# Minibinder variants against 8-oxo-dGTP diphosphatase

The target is 8-oxo-dGTP diphosphatase from Bacillota: MQGYNCIIVYNEKNSRLLFCKRSKAPYLGLYNLVGGKIEQKEDGFEAAYRELEEETGINRTQIILNHMMDFTYYNQNCYVEVYVGYLKENVVLREEAHPLVWMGLGEDFFDRNRFAGEGNIGHMLEQVKCYGVGITKTL

The starting binder is: VRSNDNVRLRRVGPRAIEITWKNGSIITHRSKELDPDRVRAVDDVVAYESAATGPTFKLARKENVLAF

The two are predicted to dock like this:
């Protein structure tokens, strides 16, 4: 079963969320969370930190990632590990494949015309709000 | 967990539930703070309650697929 991750990143002020704008199908032109494939023999935390640094330039001295939730999609024979982290400081991003954008917390993250994942990004963010107690926010 | 006619919920671990919607979609959801005793079906959505903040219900959309 192929594993994927996605990474919810809050800025240092807890006022914005990091998204990428997809530059290719599926969801061309829609906003998505940073993430990718978990490679063979790769630890889930290693994969999350690797994908984050590769796509954004954010390294593990700048953020603590917490493994918050998992979804297994039996019909698609895949699973997604969801990580959440809060930046310790303002950072300069390095874009790789997709433009990056900081978005306000007041967006409608269930809007299928703007966000990838058919509403799942909205669901994940609601879970973070509901079950976010105990997440380590700083080193 | 409490199911209804639209959504079947089943505990599959201490912090994990299986969700089956009537359209045949099947998802296992595990979350670090999830309490299966505080999850119930409301109409065609899954409602979660946080133990830390008391009885609070949140609505989850019935199913989704991420692109990566």

All structures and binding changes here are predicted and scored by computer, with no laboratory measurement.

## Strand 3 and its flanks

What does Ile27→Val/Ala52→Glu do to the starting binder? Predicted affinity is about the same, so the start remains the parent. On binder strand 3, Ile27 rests against target Phe71 and Tyr73, while the shorter valine reaches only Tyr73. Binder loop position 52 makes no lasting contact in either form.

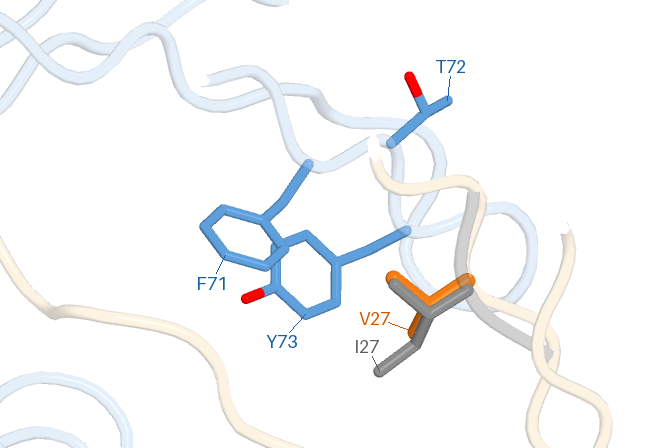
Ile27→Val, with the old side chain gray, the new one orange, and target Phe71, Thr72 and Tyr73 blue. Each close-up shows one of several predicted models, with close polar atoms joined by dashes; a bond that most other predictions lack is treated as absent in the text.

How does Glu33→Ala/Phe57→Tyr fare? It brings a large predicted gain and becomes the parent. Glu33 meets only target Tyr131, whereas Ala33 nestles against Gln127, Cys130 and Tyr131 on the target helix. Phe57 has no steady partner, but Tyr57 lies against target Phe110, His123 and Glu126 and hydrogen-bonds to His123. The binder shifts, and its Ile26 gains a backbone bond to target Tyr74. A smaller side chain and an added hydroxyl may both improve the seating, though their shares cannot be separated.

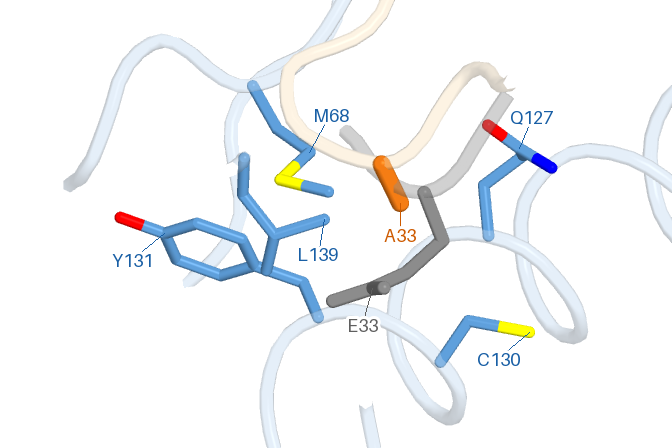
Glu33→Ala near target Gln127, Cys130 and Tyr131, with the old binder laid onto the new pose.

Does Glu63→Asp/Phe68→Met make a difference? The prediction is essentially level, and the parent stays. Asp63 forms a backbone hydrogen bond with target Gln76, which Glu63 only grazes. Met68 keeps phenylalanine's contacts with target Tyr4, Cys6, Gly35 and Gly36 but drops Asn5 and Val80, suggesting that another nonpolar side chain can serve here.

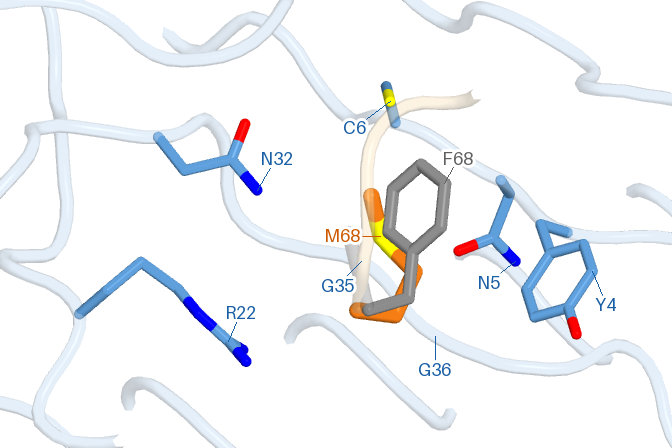
Phe68→Met among target Tyr4, Cys6, Gly35 and Gly36.

## The middle of strand 3 and the loops

What follows from Arg30→Tyr/Tyr48→Asn? The variant is predicted to bind far worse. In the parent, Arg30 pairs its backbone with target Asp70 and adds a salt bridge, while Tyr48 only brushes target His123 and Gln127. Tyrosine cannot supply arginine's charge, but the variant has no reliable placement, so the cause is uncertain.

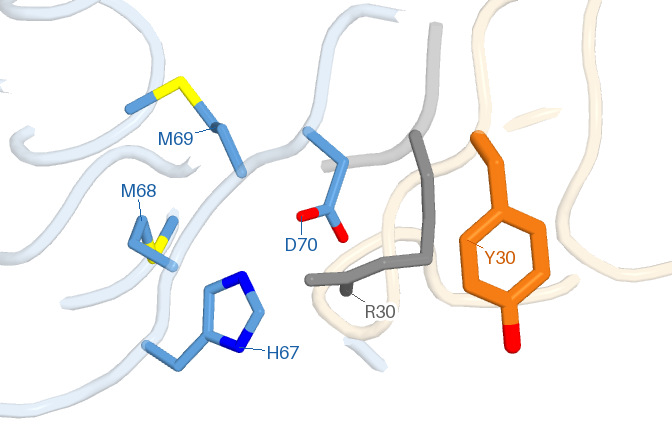
Arg30→Tyr near target Met68 and Asp70, laid onto the parent's pose.

And Thr28→Gly/Ala60→Glu? This is a large predicted loss, with no dependable binding position. The parent's Thr28 pairs with the backbone of target Thr72 and touches Tyr74, and its Ala60 sits against target Asn120 with a backbone hydrogen bond. Glycine may loosen the strand, or glutamate may crowd a close fit.

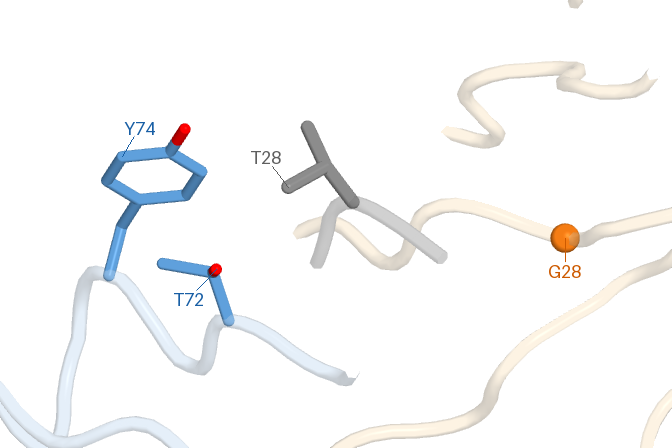
Thr28→Gly beside target Thr72 and Tyr74, laid onto the parent's pose.

Where does Arg30→Phe/Ala67→Asn land? It comes out far behind in the prediction and cannot be placed with confidence. Phenylalanine gives up the salt bridge to target Asp70. Asparagine puts a larger polar group where Ala67 touches target Pro26 and Tyr27 and makes a backbone bond to Asn32. Either could be responsible.

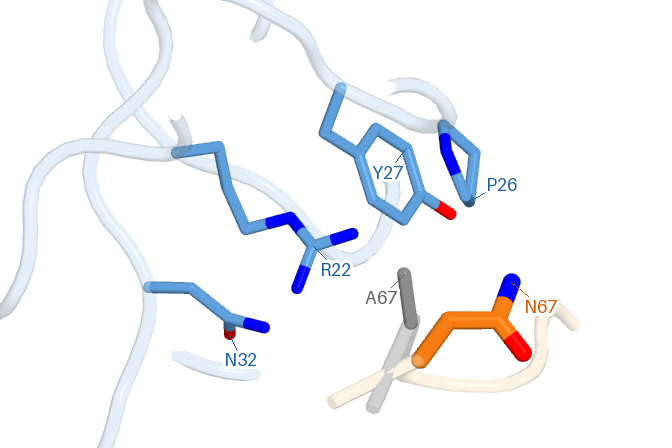
Ala67→Asn near target Arg22, Pro26, Tyr27 and Asn32.

What happens with the swap Ala33→Leu/Leu34→Ala? Predicted affinity is far lower, and the binding arrangement is unresolved. The parent's Ala33 fits against the target helix, and its Leu34 backbone bonds to target Gln127. Leucine may be too bulky at 33, and alanine at 34 may support the loop less well.

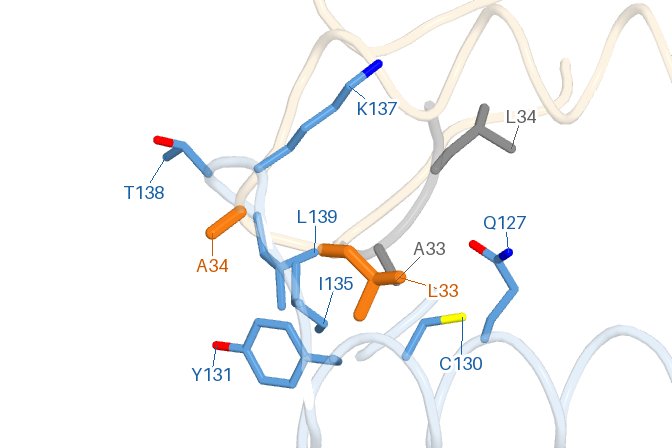
Ala33→Leu/Leu34→Ala near target Gln127, Cys130 and Tyr131, laid onto the parent's pose.

## Around strand 6

How does Asp35→Gly/Lys58→Arg compare? It is far inferior by the score. Position 35 has no steady target contact before or after, and either residue at 58 only skims the surface, so their own contacts explain little. Binder Ala33 does lose target Cys130 and Tyr131, perhaps because glycine loosens its loop.

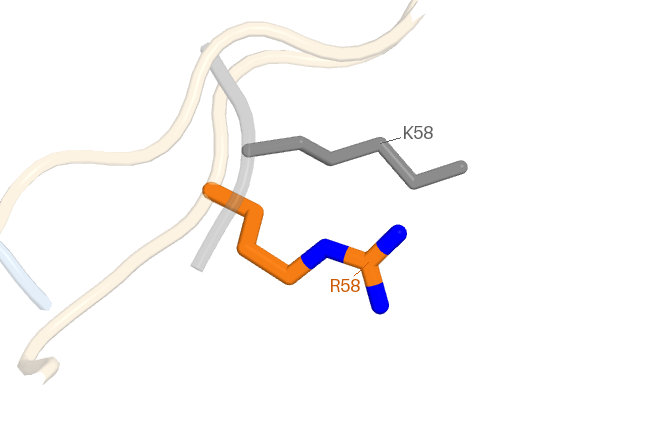
Lys58→Arg, with the old binder laid onto the new pose and no target residue near enough to draw.

What comes of Pro55→Lys/Lys62→Ile? It is predicted to bind better and becomes the parent. Lys62 hardly engages the target, whereas Ile62 lies against target Tyr73 and Asn120 and makes a backbone bond to Gln76, plausibly because a branched nonpolar group suits the aromatic ring. Unlike proline, Lys55 just reaches target Glu126, and it may suit a strand better. Binder Tyr48, Ser50 and Ala52 also gain contacts along the target helix.

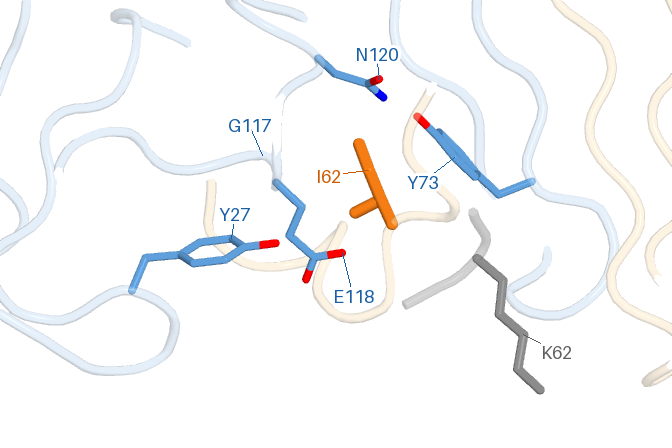
Lys62→Ile near target Tyr73, Gly117 and Asn120, with the old binder laid onto the new pose.

## Where strand 3 turns into a loop

What is the effect of Arg30→Leu/Leu34→Lys? The predicted loss is large, and no trustworthy pose emerges. Leucine cannot keep the salt bridge to target Asp70, and lysine puts a charge on the residue whose backbone bonds to target Gln127. This variant alone cannot tell the two apart.

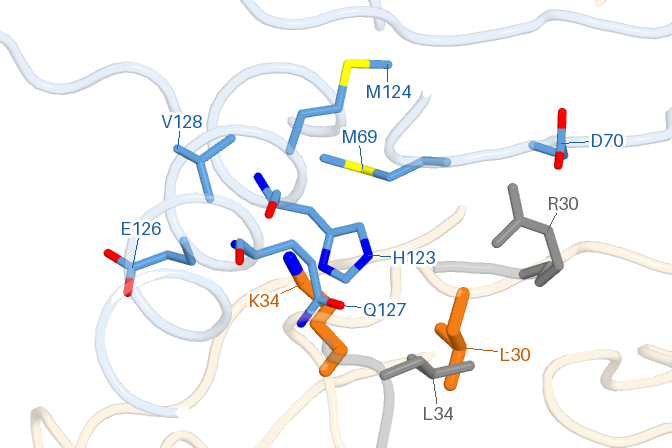
Arg30→Leu/Leu34→Lys near target Asp70 and Gln127, laid onto the parent's pose.

How about Ala33→Gln/Leu34→Phe? It falls far behind in the prediction. Both new side chains touch only target Tyr131, so position 33 loses target Gln127 and Cys130, and position 34 loses its backbone bond. Binder His29 also parts from target His123. The added bulk probably pushes the loop off the helix.

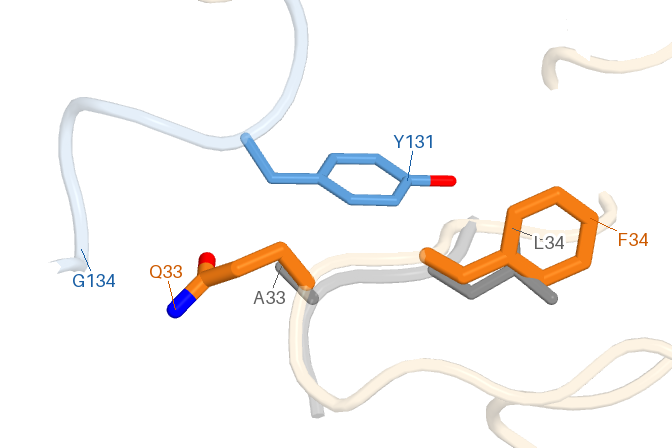
Ala33→Gln/Leu34→Phe near target Tyr131 and Gly134, with the old binder laid onto the new pose.

What does Arg30→Leu/Ala60→Tyr do? Predicted affinity is about unchanged, and the parent is retained. Leu30 loses the salt bridge but keeps backbone pairing with target Asp70. Tyr60 trades alanine's contacts with target Glu118 and Asn120 for Arg112. The salt bridge thus seems dispensable, which points to Lys34 in the earlier Leu30 variant, although Tyr60 could be compensating here.

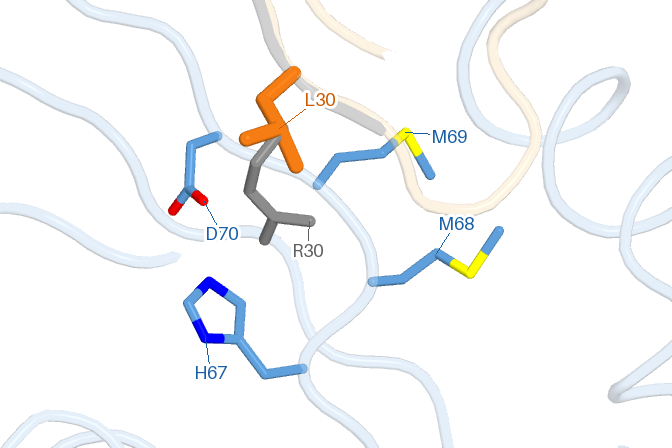
Arg30→Leu beside target His67, Met68, Met69 and Asp70.

Where does His29→Asn/Ser31→Met stand? By the score it is far inferior. Asn29 keeps histidine's hydrogen bonds to target Asp70 and His123 and its contact with Phe71, but no longer packs against His123. Met31 touches that target histidine but lacks serine's hydrogen bond to target Gln127. Binder Ala33 loses Gln127 too, suggesting that methionine crowds this spot.

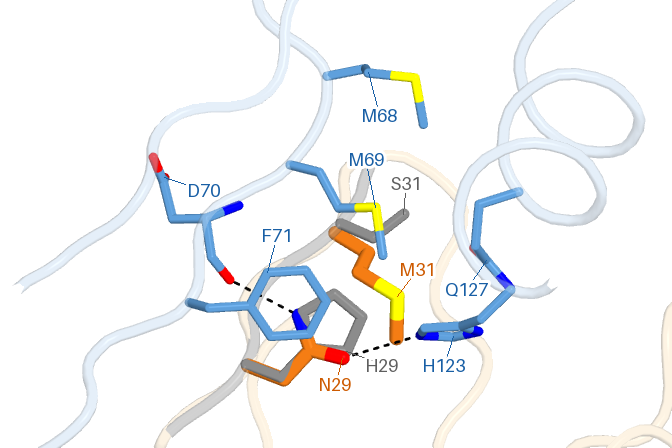
His29→Asn/Ser31→Met among target Met69, Phe71, His123 and Gln127.

## The ends of strand 3 and the C-terminal segment

Does Ile26→Val/Tyr57→Phe matter? Yes, it is predicted to bind worse. Val26 keeps its pairing and packing with target Tyr74 but loses a backbone bond to Asn75. Phe57 leaves target Phe110 and His123 and lies against Glu126 and Cys130. This fits a role for tyrosine's hydroxyl in holding the ring at His123, though valine may contribute.

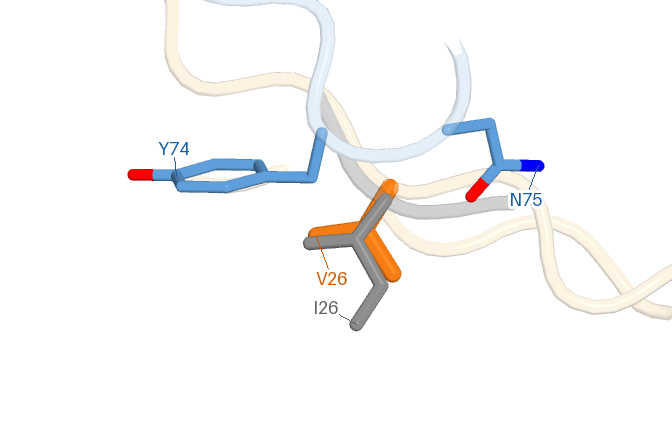
Ile26→Val beside target Tyr74 and Asn75.

What about Lys32→Pro/Asn64→Glu? Predicted affinity is much lower. Lys32 hydrogen-bonds to target Asn66, His67 and Met68. Proline, lacking both a backbone NH and lysine's amine, keeps only the packing against target Met68 and Tyr131. Meanwhile, Glu64 barely reaches target Tyr27, where Asn64 rests on both Pro26 and Tyr27.

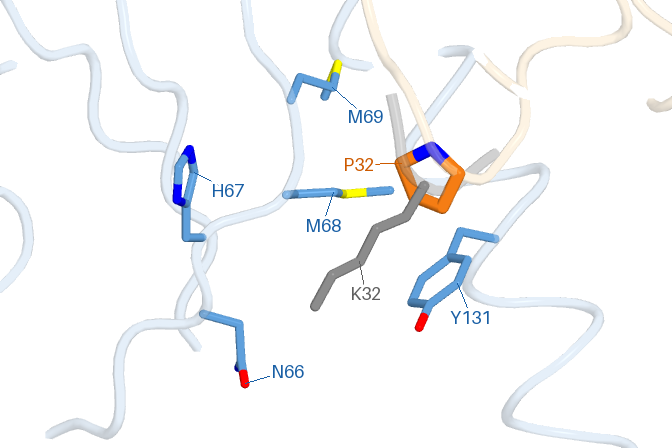
Lys32→Pro near target Asn66, His67, Met68 and Tyr131.

How does Ile26→Tyr/Phe68→Tyr turn out? It gives a large predicted loss. Tyr26 touches target Tyr74 and Asn75 without isoleucine's backbone bonds to them. Tyr68 stays against target Tyr4 and Cys6 but exchanges Gly35 and Gly36 for Asn5. Frayed strand pairing is a plausible cause, as is a poorly accommodated hydroxyl at 68.

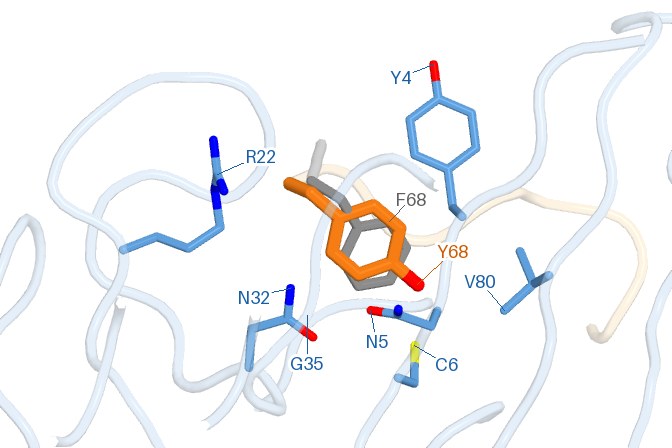
Phe68→Tyr among target Tyr4, Asn5, Cys6 and Gly35.

What results from Ser25→Asp/Leu66→Gly? It comes out ahead in the prediction and becomes the parent. Asp25 settles against target Asn75, which serine only grazes. Leu66 has no steady contact and Gly66 scarcely meets target Tyr4, but the tail rearranges: binder Val65 reaches Tyr4, and binder Phe68 moves from target Tyr4 and Gly35 to Tyr27 and Asn32. Glycine's flexibility may permit this, though neither mutation is tried alone.

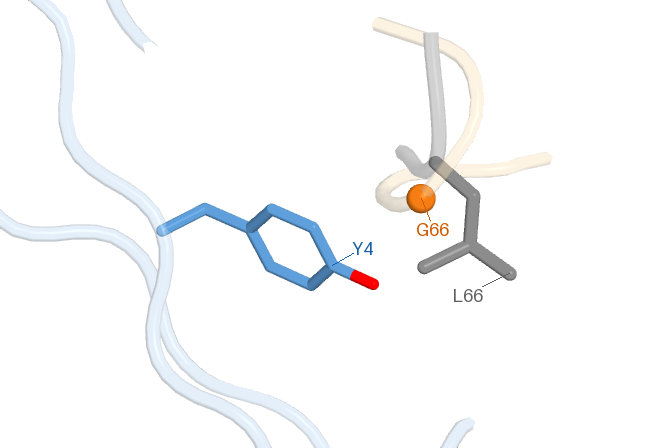
Leu66→Gly beside target Tyr4.

What does Tyr57→Glu/Ala67→Tyr change? The variant is predicted to bind far worse. Glu57 keeps tyrosine's partners but brings a negative charge close to target Glu126, against which binder Ser50 and Thr53 stop packing. Tyr67 retains alanine's contacts with target Arg22 and Pro26 and adds packing on Arg22. Charge repulsion seems the likelier cause, although bulk at 67 is not excluded.

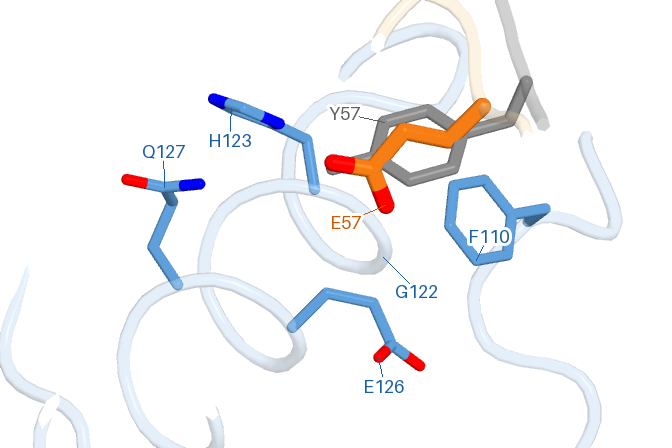
Tyr57→Glu near target Phe110, His123 and Glu126.

## The interface as a whole

The best design carries Ser25→Asp/Glu33→Ala/Pro55→Lys/Phe57→Tyr/Lys62→Ile/Leu66→Gly and is predicted to bind far better than the start.

Its sequence is: VRSNDNVRLRRVGPRAIEITWKNGDIITHRSKALDPDRVRAVDDVVAYESAATGKTYKLARIENVGAF

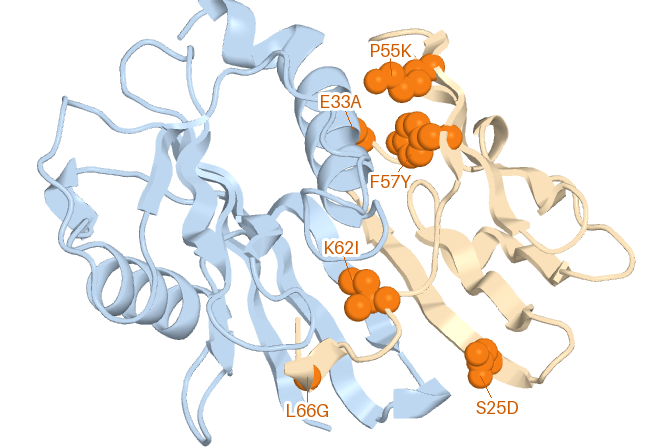
The final complex, with the target pale blue, the binder pale orange and side chains that differ from the start as orange spheres.

The predictions favor a binder whose residues 26, 28, 30 and 32 pair backbone to backbone with target Tyr74, Thr72, Asp70 and Met68. Isoleucine at 26, threonine at 28 and lysine at 32 suit this pairing, which seems to matter more than the Arg30 salt bridge. Against the target helix from His123 to Tyr131, they favor histidine at 29, small residues at 31 and 33, leucine at 34 and a hydrogen-bonding tyrosine at 57, with Lys55 forming a salt bridge to target Glu126. In the tail, they favor a nonpolar residue at 62 against target Tyr73, a small one at 67 and a hydrophobic one at 68, along with the Gly66 and Asp25 combination.

Because the mutations come in pairs, the cautions are inferences. The predictions argue against glycine, proline or new aromatic rings at the pairing positions, bulk at 31 or 33, disturbing the loop at 34 and 35, and a negative charge next to target Glu126.